Fitting a nanobody to a DUF3887 protein

How does a protein grip a surface that is mostly hydrocarbon, with polar and charged groups mixed in? Nonpolar side chains have to match its shape, and any polar group buried along the way needs a partner to replace the water it loses. A site on a DUF3887 domain-containing protein from an Alphaproteobacteria bacterium poses this problem.

Target: MRLYICSLVSSALVAGLAYAASAQQAIPEPSESEMKSSFGQFVSQLESKPAAQIQFVAFEKRSCKPASIQRYHCSFTYSTNVPADSFSIILPRGSLSGMFFADDDGHLKFEMVIG

Starting nanobody: QVQLQESGGGLVQAGGSLRLSCVASGRTESIILWVWFRQAPGKERKFVAAILGGIINSAESVKGRFTISRDNAKNTVHLQMNSLKPEDTAVYYCHSFWQRGQGHYWGKGTQVTVSS

Computed backbone of the complex, before any changes:
Amino acid sequence: MRLYICSLVSSALVAGLAYAASAQQAIPEPSESEMKSSFGQFVSQLESKPAAQIQFVAFEKRSCKPASIQRYHCSFTYSTNVPADSFSIILPRGSLSGMFFADDDGHLKFEMVIG
Amino acid sequence: QVQLQESGGGLVQAGGSLRLSCVASGRTESIILWVWFRQAPGKERKFVAAILGGIINSAESVKGRFTISRDNAKNTVHLQMNSLKPEDTAVYYCHSFWQRGQGHYWGKGTQVTVSS
Repeated sequence: MRLYICSLVSSALVAGLAYAASAQQAIPEPSESEMKSSFGQFVSQLESKPAAQIQFVAFEKRSCKPASIQRYHCSFTYSTNVPADSFSIILPRGSLSGMFFADDDGHLKFEMVIG
Repeated sequence: QVQLQESGGGLVQAGGSLRLSCVASGRTESIILWVWFRQAPGKERKFVAAILGGIINSAESVKGRFTISRDNAKNTVHLQMNSLKPEDTAVYYCHSFWQRGQGHYWGKGTQVTVSS
């Protein structure tokens, strides 16, 4: 993981912490399964439902373009069986785009880009 | 601290129109979701319309009559309400979601009363 160099950092704290931080690497282009998982976590937060209840019948990566060393702007389509209720915000199927990026732990996250 | 403030409610005759607005204040990140809910006396709060990014969804009972829109530069959502019916009488609540861990927020509501 990227912190493998930084997790050896206890010696770098003494002499070379800035060097270890500067060695951060670009993430690879997100895979379809990584995007599906990240979007599922986003939907979990948006709908206030456990991630295990967010099931996609289909998920298809369309494209990704790098935005920075750890960020990609990607597009995808999805369909889901999330039950409709009085607070069902996400459509059961759709096309979306947004930012996929690594958090501090290296897990891929999704954000919508607005305005 | 984030606050949502609704405005534009009031008394209107059946067949009339109203435009509701909701402004987010405080320290704001990008708001990705705006929802209007309504609650008639003695009834549960019900979904009216939502806008998520550019995707709009609305309750069947208001489709064709109510239009939701947003102004991201002003952190404002609007609900244009046309062809109003007495059944539309309710307190209308603004709801929003901030995607960067800030969560869900609710306004205090604005009364809409449609007389026949």

Every structure and outcome here comes from computation, with no measurement behind it. Numbering runs sequentially along each chain, without an antibody scheme. Each trial makes replacements in the binder and is compared with the reference, the best design so far.

Problem: Is L33F+L52K predicted to loosen the binder's hold?

Solution: Yes, greatly. Binder L33 in CDR1 lies against target L46 and I89, and L52 in CDR2 against target L46 and M112. The variant cannot be placed reliably. Burying lysine's charge there may be costly, though the two replacements cannot be separated.

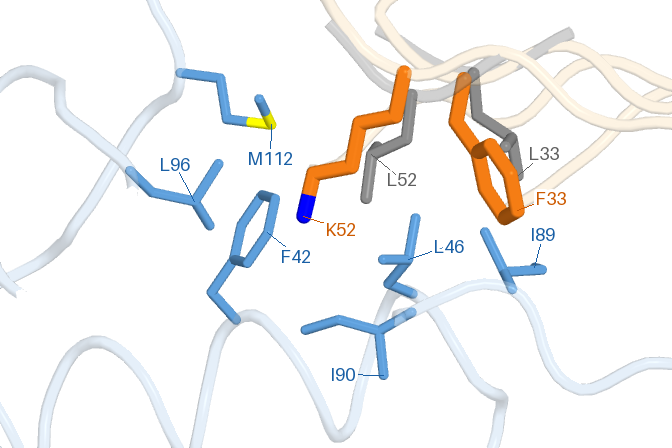
L52K+L33F laid onto the earlier pose near target L46, I89 and M112, with old side chains gray, new ones orange and target residues blue. Here and below, any dashes link polar atoms that lie close in one sampled model; the discussion ignores those that don't recur across predictions.

Problem: Does I32L+L33N+G53T+F97Y favor or disfavor predicted binding?

Solution: It strongly disfavors it. Binder I32 in CDR1 meets target F42, M112 and I114, while F97 in CDR3 covers target Q45 and L46. Reshaping these contacts while adding polar groups may be too disruptive, but no dependable pose emerges to show how.

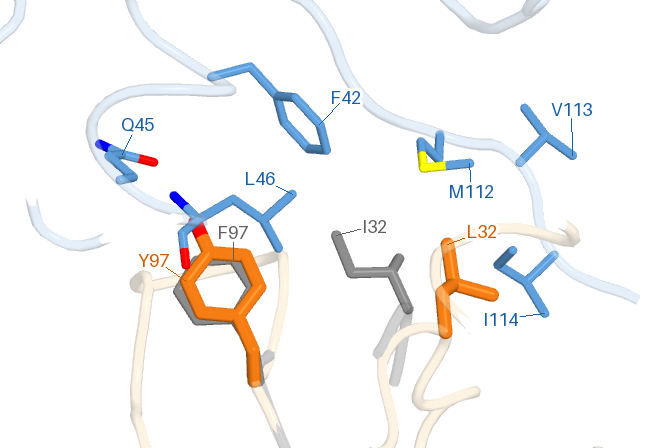
I32L+F97Y laid onto the earlier pose near target F42, Q45, L46 and M112.

Problem: Is E29S likely to hurt the interaction?

Solution: No, it is predicted to help, and it becomes the reference. Binder E29 in CDR1 has no lasting contact, whereas serine grazes target I114. Binder I55 also reaches target G94. These small changes do little to explain the gain.

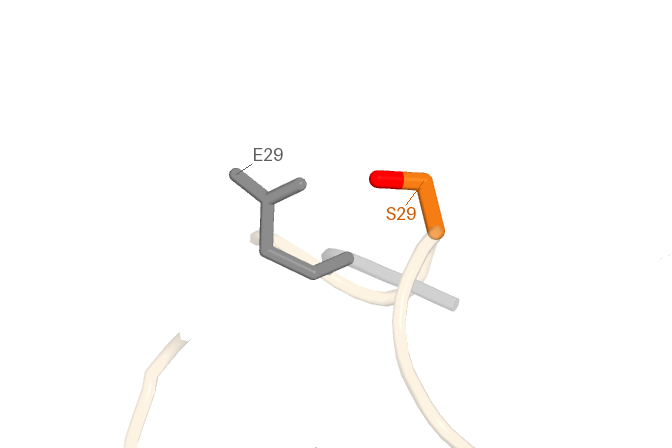
E29S, with the old binder laid onto the new pose and no target residue close enough to draw.

Problem: True or false: S30T+L33R+A50F+G53V weakens predicted binding?

Solution: False, it strengthens it, and all four carry forward. Binder R33 keeps leucine's contact with target L46, touches I89, hydrogen-bonds to both backbones and forms a salt bridge with target E47. Its long stem and charged tip seem to suit this mixed surface. In CDR2, F50 and V53 now rest on target I89 and M112 respectively, while T30 stays peripheral. Binder I32 loses target M112, and I55 loses G94. No single replacement can take the credit.

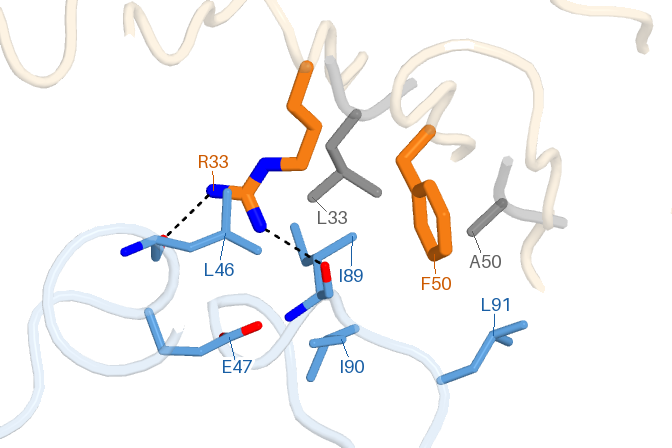
L33R+A50F near target L46, E47 and I89.

Problem: Does F97W reduce the modelled hold?

Solution: Yes, the hold is reduced. Tryptophan keeps phenylalanine's contacts with target Q45 and L46, and adds target F42 and a hydrogen bond to the Q45 backbone. But binder I32 loses F42, suggesting that the larger ring crowds out a useful neighbor.

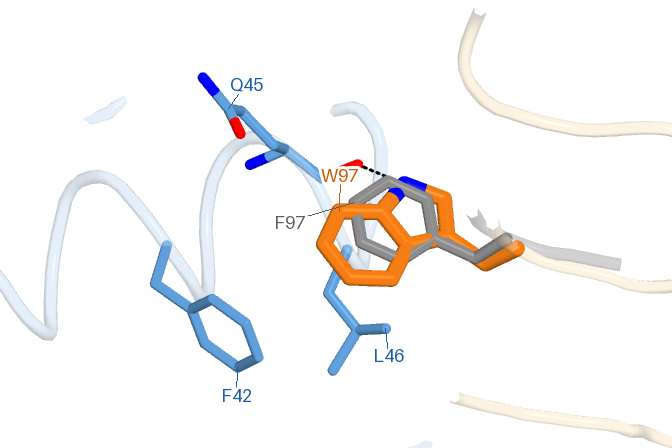
F97W beside target F42, Q45 and L46.

Problem: Does I31M+F50Y+F97W+R100D favor or disfavor binding in the prediction?

Solution: It heavily disfavors it, and the pose becomes uncertain. Binder R100 in CDR3 forms a salt bridge with target E111, which aspartate would probably repel. F50Y also brings a hydroxyl near target I89, and F97W has already fared worse alone.

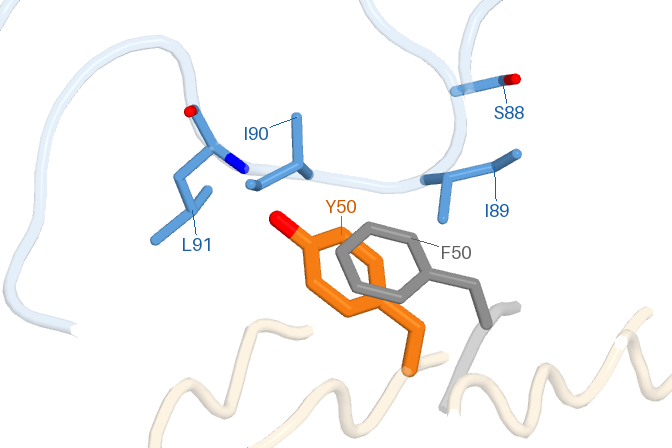
F50Y near target S88, I89, I90 and L91.

Problem: Would T30G+R33A+F50V+R100Y be expected to hurt the interaction?

Solution: No, it should help, and this is the new reference. Both salt bridges go, along with the hydrogen bonds from binder R33, and A33 only skims target I89. V50 keeps I89, and Y100 lies against target I114. Binder I32 regains target M112, and framework residues F37 and F47 meet target S88, although contacts with target F87 and L91 are lost. Smaller side chains may let the surfaces settle together differently.

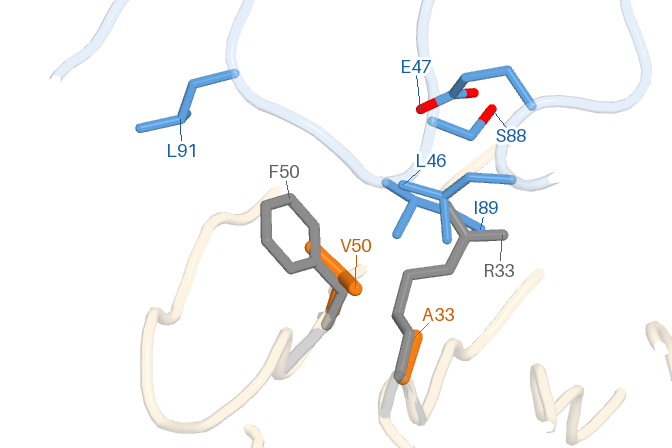
R33A+F50V near target L46, E47, S88 and I89.

Problem: True or false: S29G+G30R+I32V+I55D makes a weaker binder in the model?

Solution: True, much weaker. Binder V32 keeps target M112 and I114 but loses F42. R30 reaches target I114 as Y100 leaves it, and D55 puts a charge near target L96. Shortening residue 32 is one plausible cause among several.

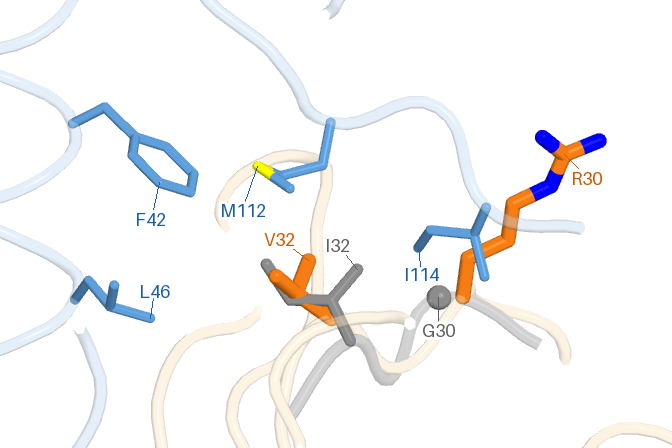
I32V+G30R near target F42, M112 and I114.

Problem: Is I31T+I32L+V50L+N57V predicted to reduce the binder's grip?

Solution: Yes, sharply. The reference has I32 against target F42, M112 and I114, V50 against I89, and N57 against L91. The new residues at these positions are all nonpolar, so shape may be at fault, but the pose is too uncertain to tell.

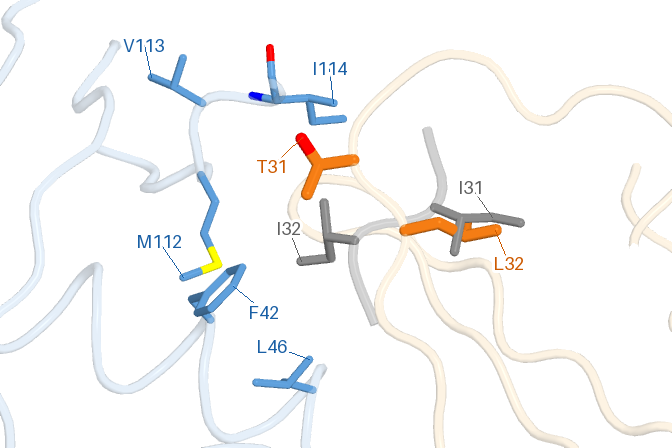
I32L+I31T laid onto the earlier pose near target F42, M112 and I114.

Problem: Does W98N+G101L favor or disfavor modelled binding?

Solution: It favors it, and both replacements join the reference. Neither CDR3 position touches the target consistently, before or after. Elsewhere, binder A33 settles onto target I89, L52 meets target L46, and H104 hydrogen-bonds to the L46 backbone. The effect looks indirect, perhaps acting through loop shape.

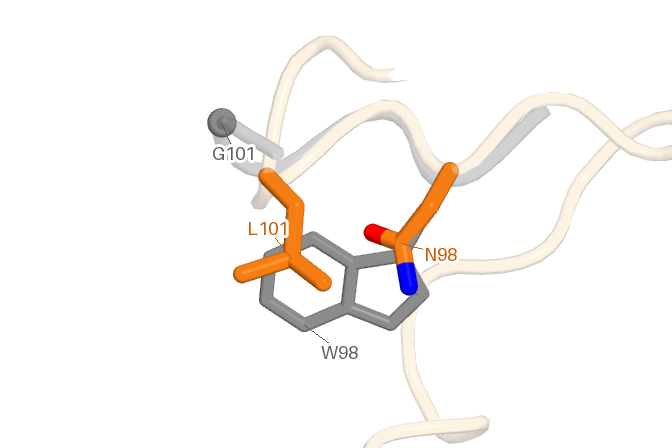
W98N+G101L, with no target residue near enough to draw.

Problem: Is G30L+V53T+Q99Y+Y100F likely to harm the interaction?

Solution: Yes, the predicted harm is large, and no trustworthy pose remains. Binder Q99 lies along target E111 and hydrogen-bonds to the M112 backbone, an arrangement a bulky ring might disturb. V53T also puts a hydroxyl where valine meets target M112.

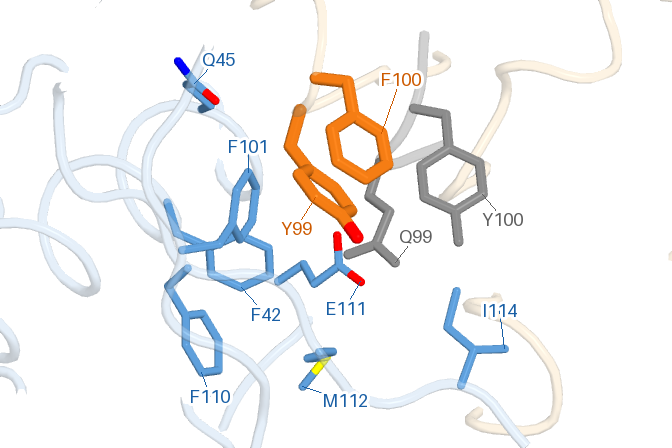
Q99Y+Y100F near target E111, M112 and I114.

Problem: True or false: G30R+V53W+F97Y+Y100W lowers predicted affinity?

Solution: True. Binder R30 forms a salt bridge with target E111, and W100 hydrogen-bonds to it. W53 spreads from target M112 onto V113 and I114, while Y97 keeps phenylalanine's partners. Yet binder residues 32 and 100 both lose target I114, so the new contacts may displace better ones.

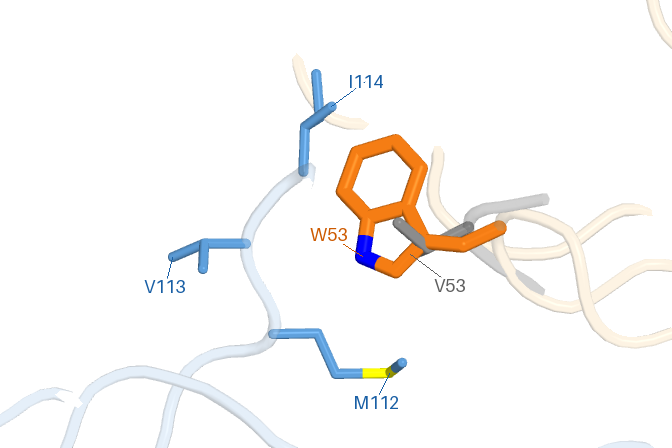
V53W beside target M112, V113 and I114.

Problem: Does I32W+V50N+L52F+N57Y weaken the computed hold?

Solution: Yes, severely, leaving the binder's position unresolved. Binder I32 and L52 both meet target M112, and two rings may not fit there. V50N also offers a polar amide to the nonpolar target I89.

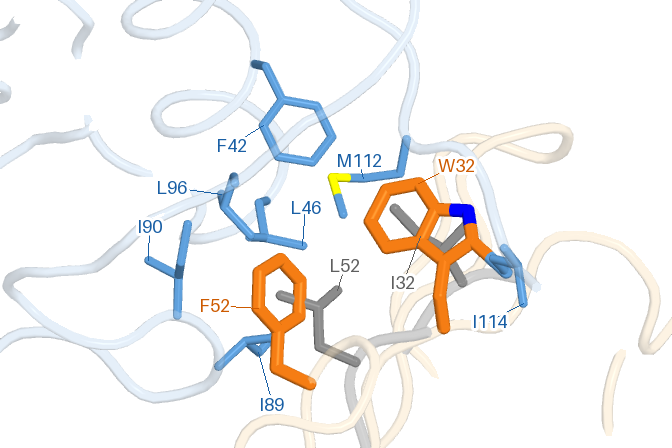
L52F+I32W near target F42, L46, I89 and M112.

Problem: Does L52Y favor or disfavor predicted binding?

Solution: It disfavors it. Binder L52 spans target L46, I89, I90 and M112. Tyrosine keeps all but M112, and binder Y100 loses target E111. A flat ring seems to fit this hollow less well than branched leucine.

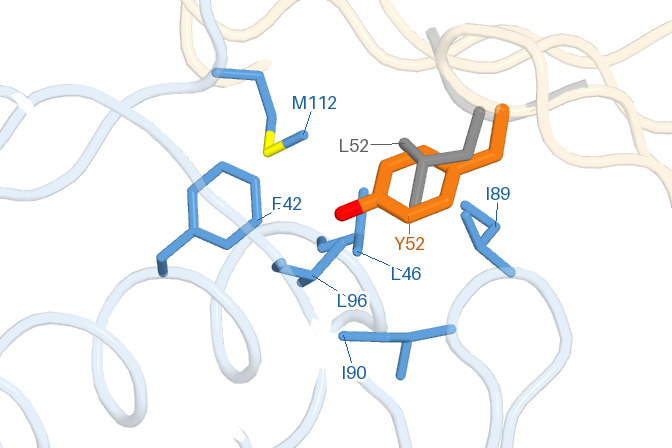
L52Y among target L46, I89, I90 and M112.

Problem: Should we expect I32L+V35P+Y100V+Q102L to hurt the interaction?

Solution: Yes, the predicted loss is large. Binder L32 and V100 both give up target I114, and V100 only brushes target E111. P35 keeps target I89, but binder L52 and H104 lose their packing and hydrogen bond, respectively, with target L46. The fit appears to loosen in several places together.

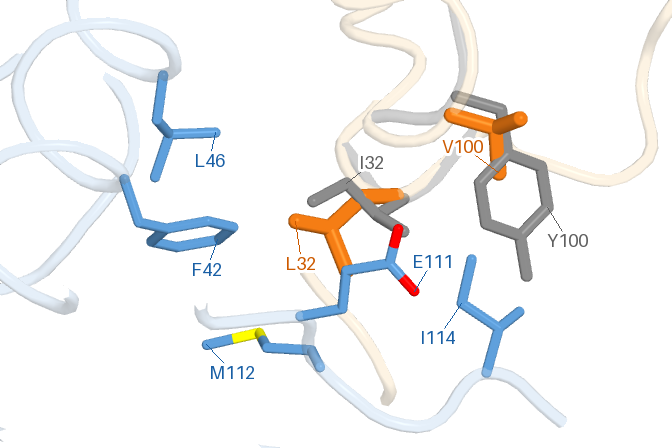
I32L+Y100V near target F42, E111, M112 and I114.

Problem: True or false: I32Y+L52S+V53N+I55G weakens modelled binding?

Solution: True, by a wide margin, and the model cannot settle on a pose. Binder I32, L52 and V53 all touch target M112. Surrounding that methionine with more polar groups probably undermines the nonpolar contact.

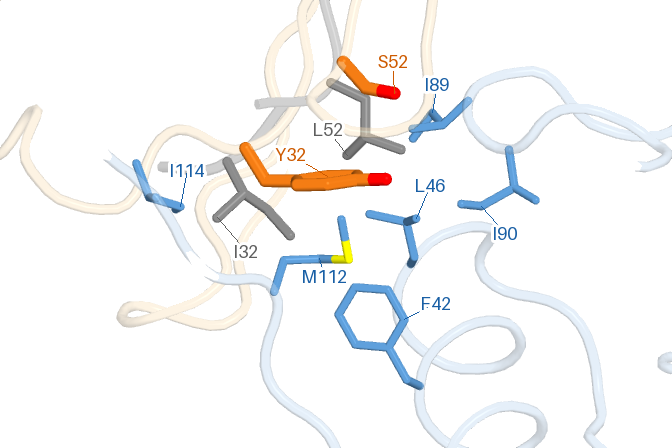
I32Y+L52S near target F42, L46, I90 and M112.

The best design is the reference established by W98N+G101L. It has a confidently modelled interface and is predicted to bind far better than the start, from which it differs by E29S+S30G+L33A+A50V+G53V+W98N+R100Y+G101L.

Final nanobody: QVQLQESGGGLVQAGGSLRLSCVASGRTSGIIAWVWFRQAPGKERKFVAVILVGIINSAESVKGRFTISRDNAKNTVHLQMNSLKPEDTAVYYCHSFNQYLQGHYWGKGTQVTVSS

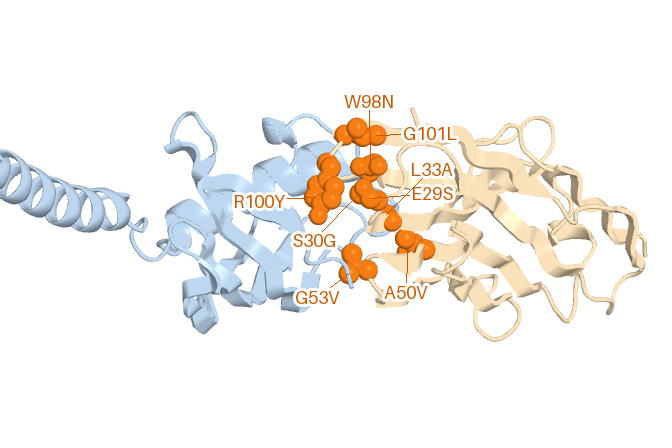
The final complex, with the target pale blue, the binder pale orange and side chains that differ from the start as orange spheres.

For this target, the predictions favor branched, nonpolar side chains at the center: binder I32 on target F42, M112 and I114, and L52 between target L46, I89, I90 and M112. Every variant replacing either fares worse, though only L52Y is tested alone. Around them, the best design sets small residues A33, V35 and V50 against target I89, and V53 against M112.

In CDR3, the predictions favor F97 over target Q45 and L46, with Y100 across target E111 and I114. Binder Q99 supplies a hydrogen bond to the target M112 backbone, and H104 supplies them to the Q45 and L46 backbones and to S48. Salt bridges appear dispensable. The predictions argue against larger rings at binder positions 52 and 97 and, less certainly, against unpartnered polar groups on the nonpolar patch or added contacts that displace I32.